How does a small helical protein grip a surface that mixes acidic side chains, exposed strands and a long loop ending in nonpolar residues? Charges need partners to offset the water they lose, while nonpolar groups need cover. That is the problem a BON domain-containing protein from Pseudomonadota poses for this 78-residue minibinder.

Target sequence: MDFFKNESEALTIGELSIENRLDRVSLYGSIDLTHDAEGLALALRLKGILDGVVSVLEGDKAAGVLPDKITVAATDDVENPFG

Starting binder: SEMERKLRQYIEYLRSNLRKKAQLAVNLKRALREARERGSGEQPEIARQLEEAKTAIKTFAVKRAIAHMALAEVKASQ

Modelled complex:
């Protein structure tokens, strides 16, 4: 996933959604990391995603292009433009 | 382009609905846990609603993926 670069990138892990946007990466929903091999596999996937997000943010900070804080616009309910 | 604008709006519509269904699923998981703790006869109905919410999440996620592919095609054709 090309974090903060490609708005078409998204995935769902169980009931947890992860959406790539230009101004943010959104994680919402829920997930169980069960005490078994499946839970380990899910935890490793989440860790990989977070490691990628951190790598981009740290790189941008080091390059002097990471603002301290941004305002994220609230989104109202959106109508289906196709009816 | 007009189609590009409509596809972007449609993607935001899908994201809004997906977020609502994800929140519903979180609420239903909590309700199911509480019903189990008190031995409520509501457990089967709450579980059924939770499975419906999970299916809706998958449906909206697939529609979102298709909408992004359509947007990419429209952008490439310009």
């Amino acid at each position: 996933m090309d974090f903060f670069k490609n708005e078409s990138e998204a995935l769902t892990i169980g009931e947890l959604s992860i959406e790539n946007r230009l101004d943010r990466v959104s994680l919402y929903g829920s997930i169980d990391l069960t005490h078994d091999a499946e839970g380990l596999a899910l935890a490793l996937r989440l860790k990989g995603i977070l490691d990628g997000v951190v790598s981009v943010l740290e790189g941008d900070k080091a390059a002097g292009v990471l603002p301290d804080k941004i305002t994220v616009a609230a989104t109202d309910d959106v109508e289906n433009p196709f009816g | 382009s007009e189609m590009e604008r409509k596809l972007r709006q449609y993607i935001e519509y899908l994201r809004s609905n997906l977020r609502k269904k994800a929140q519903l699923a979180v609420n239903l998981k909590r309700a199911l846990r509480e019903a189990r703790e008190r031995g409520s006869g509501e457990q089967p109905e709450i579980a059924r609603q939770l499975e419906e919410a999970k299916t809706a999440i998958k449906t909206f996620a697939v529609k979102r993926a298709i909408a992004h592919m359509a947007l990419a095609e429209v952008k490439a054709s310009q």

All structures and outcomes here come from computational assessment of the interface, not from experiment. Each mutant is made from, and compared with, the current lead, initially the starting binder. Residues belong to the binder unless marked as the target's.

## Position 12

Does swapping glutamate 12 to tryptophan improve predicted recognition? Glu12 forms a salt bridge with target Arg21 and rests against target Val78.

No, predicted recognition worsens. The mutant cannot be placed reliably on the target, so its contacts are unknown, but trading a charge pair for a bulky ring is a plausible cost.

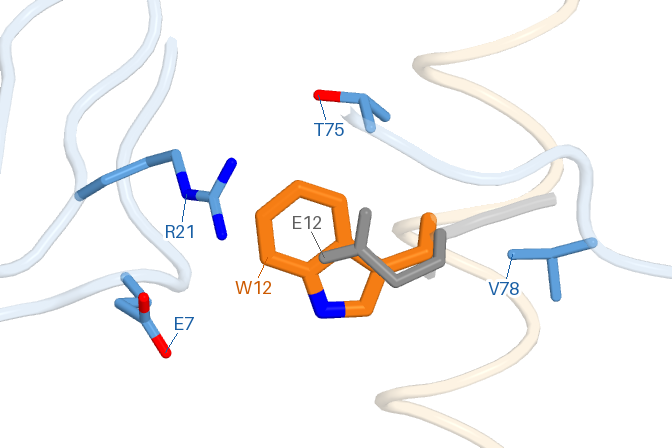
Glutamate 12 to tryptophan near target Arg21 and Val78, with the old side chain gray, the new one orange and target residues blue. The close-ups each come from a single predicted structure, whose polar contacts are dashed; the description keeps to bonds found in a majority of the models.

## Positions 13 and 15

Could you tell me whether tyrosine 13 to leucine, with arginine 15 to glutamine, improves modelled affinity? Tyr13 lies along target Val78, Glu79 and Asn80. Arg15 touches target Glu19 and Arg21 and hydrogen-bonds to the backbone of target Glu7.

No, modelled affinity drops. No dependable structure emerges, and either shortened side chain could be responsible.

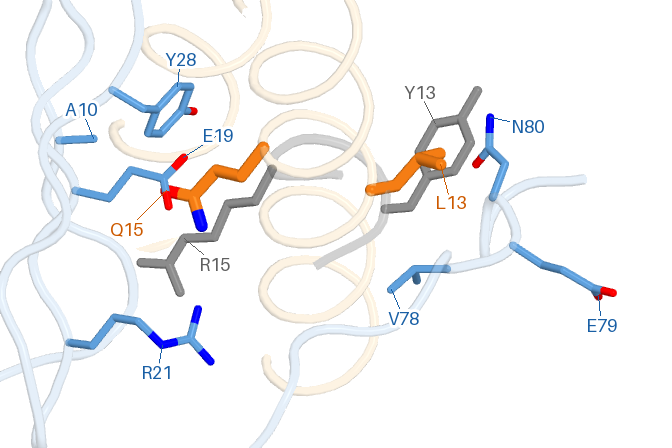
Tyrosine 13 to leucine and arginine 15 to glutamine, with target Glu19, Arg21 and Val78 to Asn80.

## Positions 12 and 22

Do glutamate 12 to tyrosine and alanine 22 to tyrosine compromise predicted binding? Glu12 pairs with target Arg21, and Ala22 sits against target Tyr28.

Yes, predicted binding is severely compromised. The binder's placement is uncertain, so the missing charge and crowding at position 22 are only possible explanations.

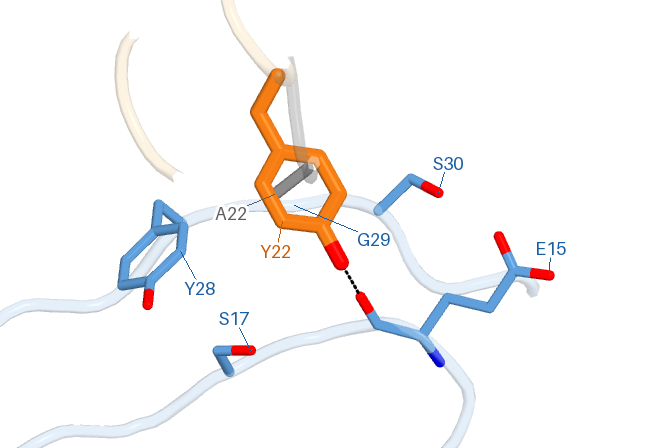
Alanine 22 to tyrosine, with target Glu15, Tyr28 and Gly29.

## Position 26

In which direction does valine 26 to threonine shift predicted affinity? Val26 rests on target Gly29.

Downward; affinity is expected to drop, and the starting binder remains the current lead. There is no trustworthy geometry to inspect. The side chains are similar in shape, which suggests that a methyl suits this spot better than a hydroxyl.

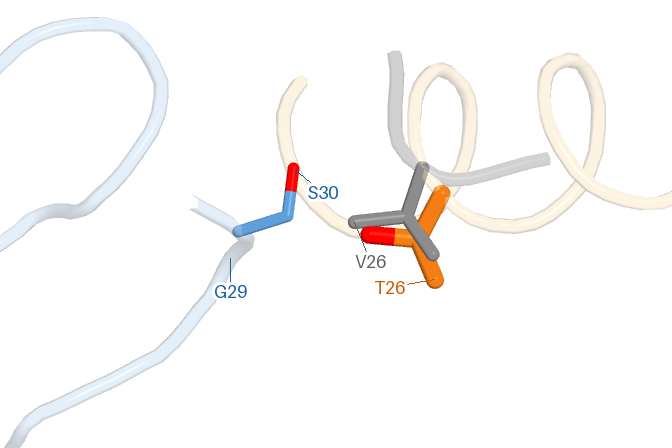
Valine 26 to threonine, with target Gly29 and Ser30.

## Position 68

His68 touches target Glu7 and Ser8, hydrogen-bonding to the former's backbone. Swapping histidine 68 to phenylalanine would impair predicted recognition: true?

Not true; predicted recognition improves, and this mutant becomes the current lead. Phe68 lies against target Ser8 and Ala10. Elsewhere, Ile57 meets target Glu15, while Lys54 loses its salt bridge to that residue. A nonpolar ring covering small side chains seems worth more than the hydrogen bond.

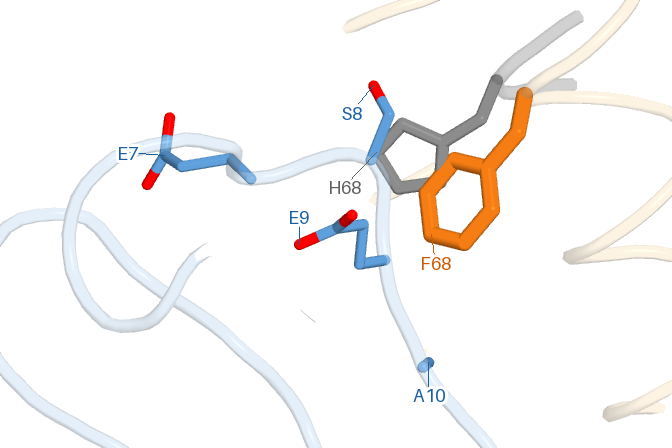
Histidine 68 to phenylalanine, with target Glu7, Ser8 and Ala10.

## Position 68 again

What is the expected affinity change for phenylalanine 68 to asparagine? The ring covers target Ser8 and Ala10.

A decrease is predicted. Asn68 touches target Ser8 and hydrogen-bonds to its backbone, but misses target Ala10. Both polar residues tried here make a hydrogen bond and both trail phenylalanine, so nonpolar coverage probably matters more.

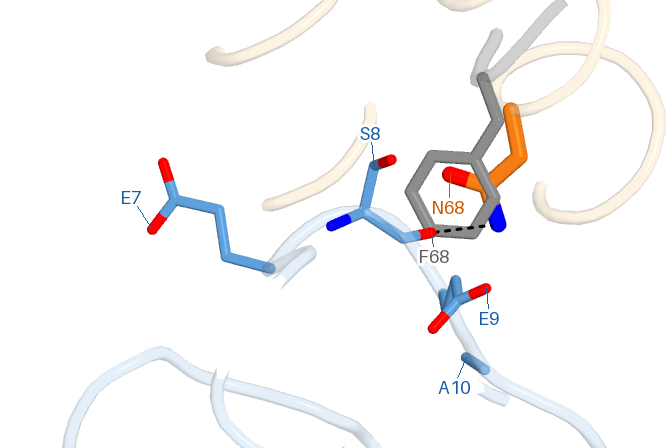
Phenylalanine 68 to asparagine, with target Ser8 and Ala10.

## Position 9

Does glutamine 9 to methionine confer better predicted recognition? Gln9 contacts target Val78 and Pro81 and hydrogen-bonds to the backbone of target Glu79.

No; predicted recognition is essentially unaffected, and the swap is not kept. Met9 retains only the contact with target Pro81. Perhaps nonpolar contact compensates, or the hydrogen bond offers little over one to water.

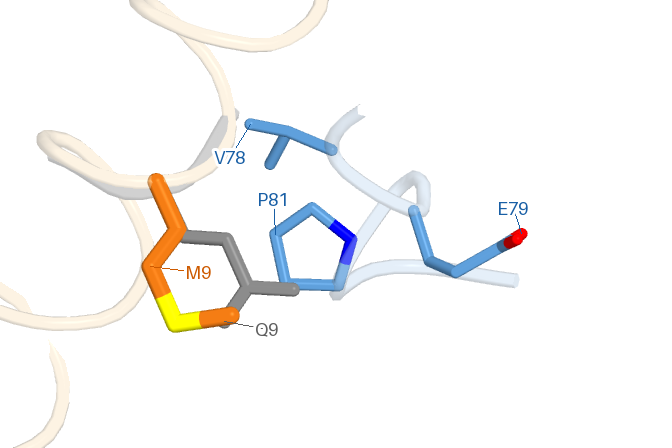
Glutamine 9 to methionine, with target Val78, Glu79 and Pro81.

## Positions 10, 19 and 26

Can you say whether tyrosine 10 to threonine, arginine 19 to phenylalanine and valine 26 to threonine improve computed affinity? Tyr10 spans target Asn80, Pro81 and Phe82; Arg19 meets target Tyr28, and Val26 target Gly29.

No, computed affinity drops. Thr10 reaches only target Pro81, Phe19 stays on target Tyr28, and Thr26 hydrogen-bonds to target Ser30. Lys6, Leu7 and Gln9 also lose contacts with the target's terminal loop. A looser hold there may contribute, although Thr26 is already unfavorable alone.

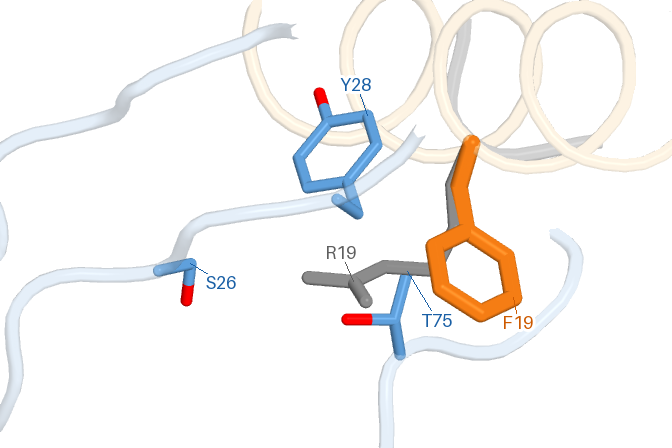
Arginine 19 to phenylalanine, with target Ser26, Tyr28 and Thr75.

## Positions 10, 16 and 64

Is modelled binding compromised by tyrosine 10 to glutamate, serine 16 to alanine and arginine 64 to isoleucine? Tyr10 covers target Asn80 to Phe82, and Ser16 grazes target Asp76 to Val78. Arg64 touches target Ala10, hydrogen-bonds to target Thr12 and pairs with target Glu19.

Yes, modelled binding suffers. Glu10 keeps target Pro81 and Phe82, while Ala16 and Ile64 make no lasting contact. Losing the ring, losing the salt bridge and becoming more negative beside an acidic target could all matter.

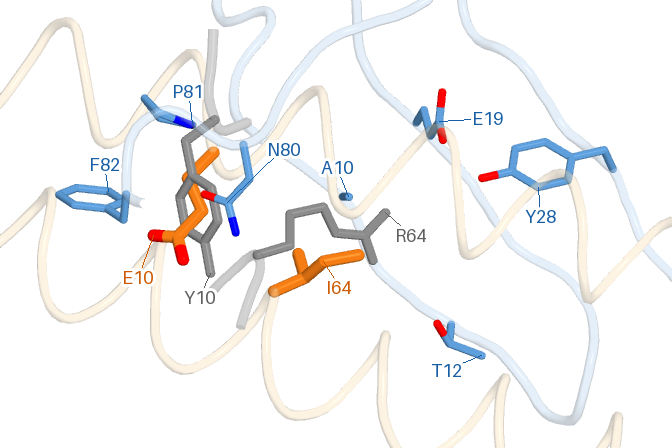
Tyrosine 10 to glutamate and arginine 64 to isoleucine, with target Thr12, Glu19, Pro81 and Phe82.

## Positions 13, 25 and 69

Which way do tyrosine 13 to arginine, alanine 25 to tyrosine and methionine 69 to lysine move predicted affinity? Only Tyr13 has steady partners, target Val78 to Asn80.

Downward; predicted affinity falls. Tyr25 reaches target Glu15 and Ser30, but Arg13 and Lys69 find no stable partner, and Lys20 loses its salt bridge to target Asp77. Losses along the terminal loop plausibly outweigh the gains.

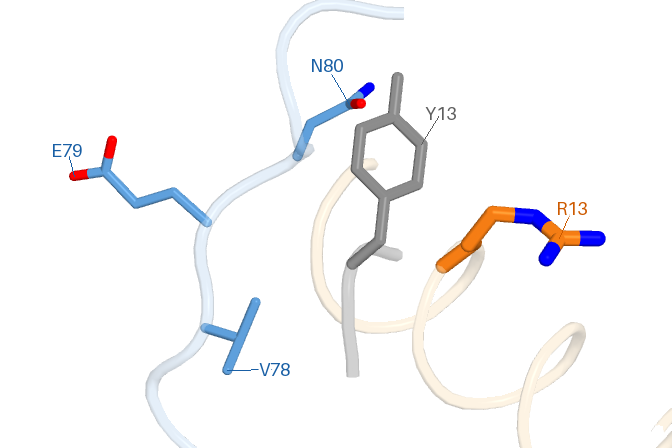
Tyrosine 13 to arginine, with target Val78, Glu79 and Asn80.

## Positions 18, 65 and 72

Leu18 only brushes target Ser17, Glu19 and Tyr28, while Ala65 and Ala72 make no sustained contact. Leucine 18 to lysine, alanine 65 to lysine and alanine 72 to aspartate would impair predicted recognition: true?

Not true; predicted recognition improves greatly, and all three swaps enter the current lead. Lys18 hydrogen-bonds to target Ser17 and forms a salt bridge with target Glu19, while Lys65 and Asp72 remain unengaged. Salt bridges also appear from Arg8 to target Glu7 and from Lys54 to target Glu15. An amine probably suits that polar strand better than leucine does, though this mutant alone cannot assign credit.

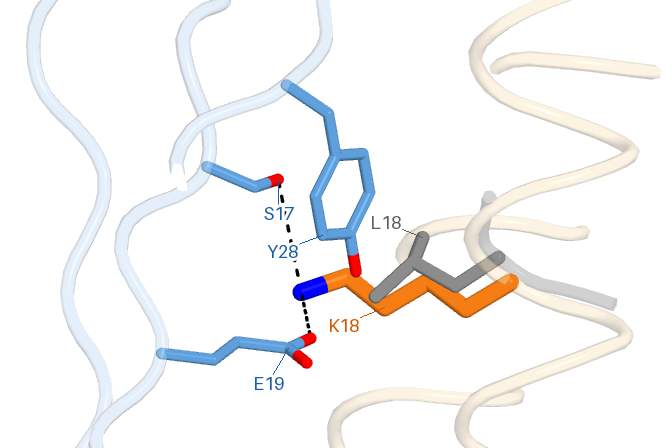
Leucine 18 to lysine, with target Ser17, Glu19 and Tyr28.

## Position 72

What affinity change is expected from aspartate 72 to alanine? Asp72 has no regular partner on the target.

None to speak of is predicted, and the current lead keeps Asp72. Alanine is equally unengaged, suggesting that this position adds little to the preceding gain.

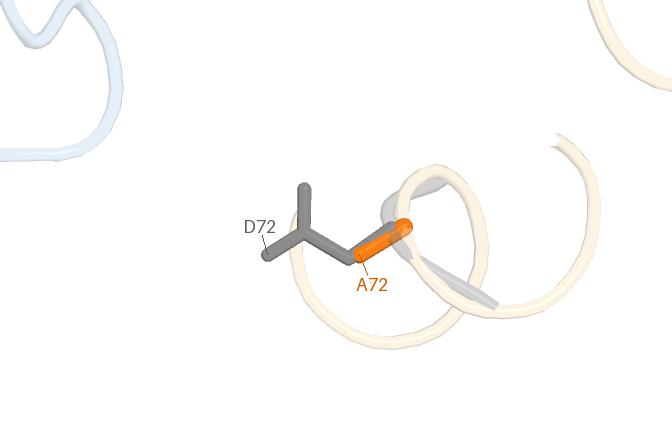
Aspartate 72 to alanine, with no target residue close enough to draw.

## Positions 8, 13 and 15

Do arginine 8 to asparagine, tyrosine 13 to asparagine and arginine 15 to serine improve modelled recognition? Arg8 pairs with target Glu7, Tyr13 lines target Val78 to Asn80, and Arg15 meets target Arg21 and the backbone of target Glu7.

No, modelled recognition worsens sharply. Asn8 loses touch with the target. Asn13 hydrogen-bonds to target Asp77 and the backbone of target Asp76, and Ser15 to target Glu19. These new bonds apparently cannot replace an aromatic surface and the arginines' positive charge.

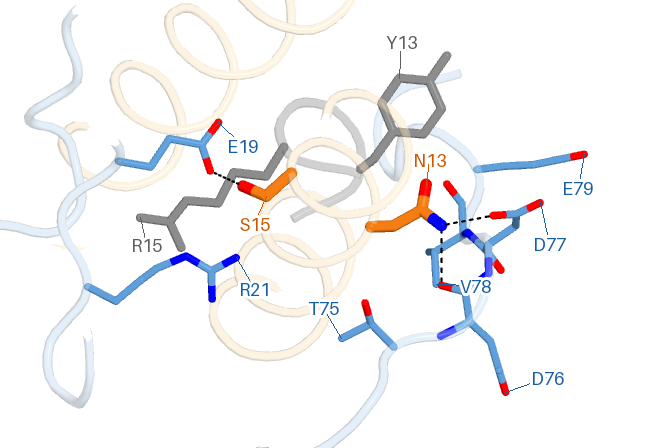
Tyrosine 13 to asparagine and arginine 15 to serine, with target Glu19, Arg21 and Asp76 to Val78.

## Position 65

Could you tell me whether lysine 65 to alanine improves predicted affinity? Lys65 makes no persistent target contact.

No, predicted affinity is steady, so the current lead stands. Ala65 makes no lasting contact either. With the swaps at 65 and 72 each dispensable, Lys18 is the likely source of the earlier large gain.

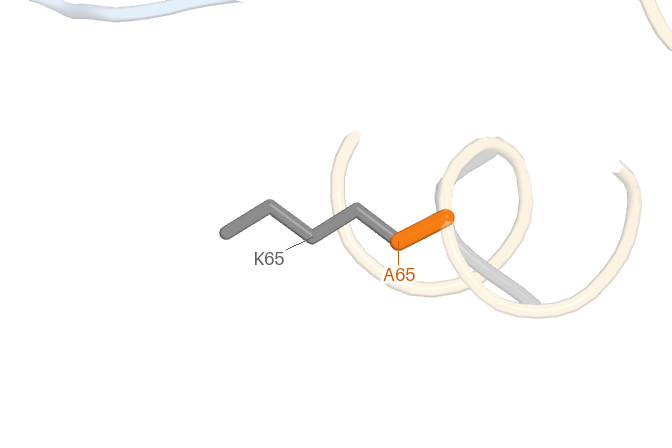
Lysine 65 to alanine, with no target residue near enough to show.

## Positions 22 and 64

Do alanine 22 to methionine and arginine 64 to leucine compromise computed binding? Ala22 touches target Tyr28, and Arg64 now hydrogen-bonds to the backbone of target Glu7 and Ser8.

Yes, computed binding weakens. Met22 spreads over target Glu15, Tyr28 and Gly29, but Leu64 disengages and Lys29 loses its hydrogen bond to target Ser30. Either the missing arginine or the added bulk at 22 could be responsible; neither is tested alone.

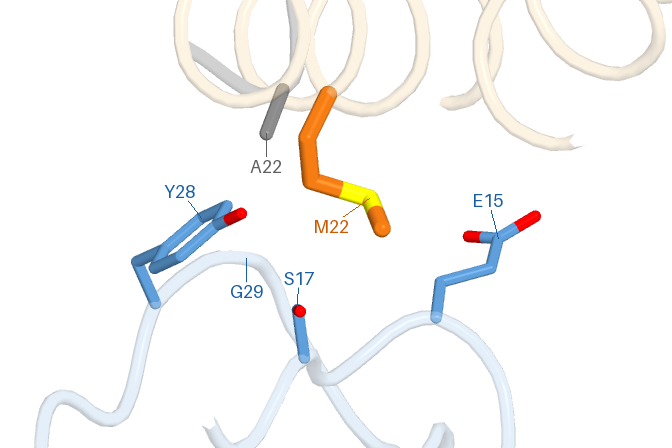
Alanine 22 to methionine, with target Glu15, Tyr28 and Gly29.

## Positions 54 and 65

In which direction do lysine 54 to arginine and lysine 65 to alanine shift predicted affinity? Lys54 forms a salt bridge with target Glu15, while Lys65 has no steady partner.

Upward; affinity is expected to rise, and both swaps are kept. Arg54 makes the same salt bridge, and Ala65 stays unengaged. Because the swap at 65 is neutral alone, Arg54 probably earns the credit. Its broad guanidinium group may meet the carboxylate more favorably, but the contacts themselves do not explain the gain.

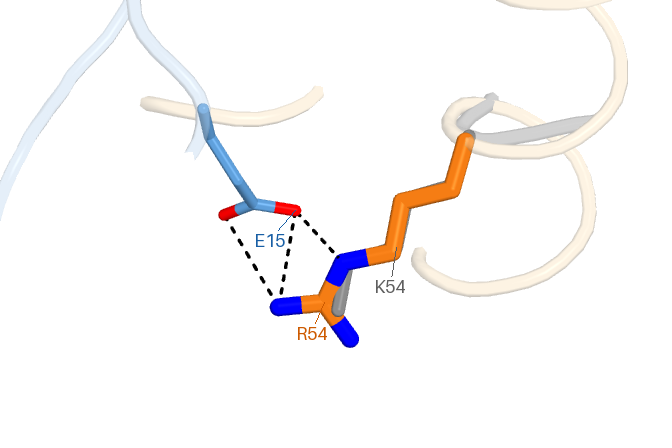
Lysine 54 to arginine, with target Glu15.

## What this target wants

This last mutant is the best overall, with a confidently modelled interface and far better predicted binding than the start. It differs from the start by Lys18, Arg54, Phe68 and the apparently incidental Asp72.

Final binder: SEMERKLRQYIEYLRSNKRKKAQLAVNLKRALREARERGSGEQPEIARQLEEARTAIKTFAVKRAIAFMALDEVKASQ

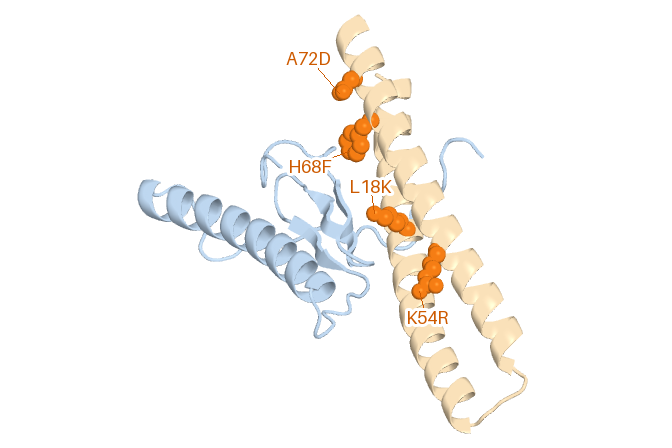
The final complex, with the target pale blue, the binder pale orange and side chains that differ from the start as orange spheres.

The predictions favor long, positive side chains facing the target's acids, most clearly Lys18 at target Glu19 and Arg54 at target Glu15. Arg8, Lys20 and Lys29 add salt bridges, while Arg15 and Arg64 hydrogen-bond to the target's backbone. Charge matching appears to be local, since target Arg21 is served by acidic Glu12.

They also favor a nonpolar ring at 68, beside target Ser8, and tyrosines at 10 and 13 along target Val78 to Phe82, although those tyrosines are only ever swapped alongside other residues. Positions 9, 65 and 72 tolerate the alternatives tried.

The predictions argue against aromatic residues at 12 and polar ones at 26 or 68. Less directly, they disfavor enlarging Ala22 or giving up the interface tyrosines and arginines, even in exchange for new hydrogen bonds.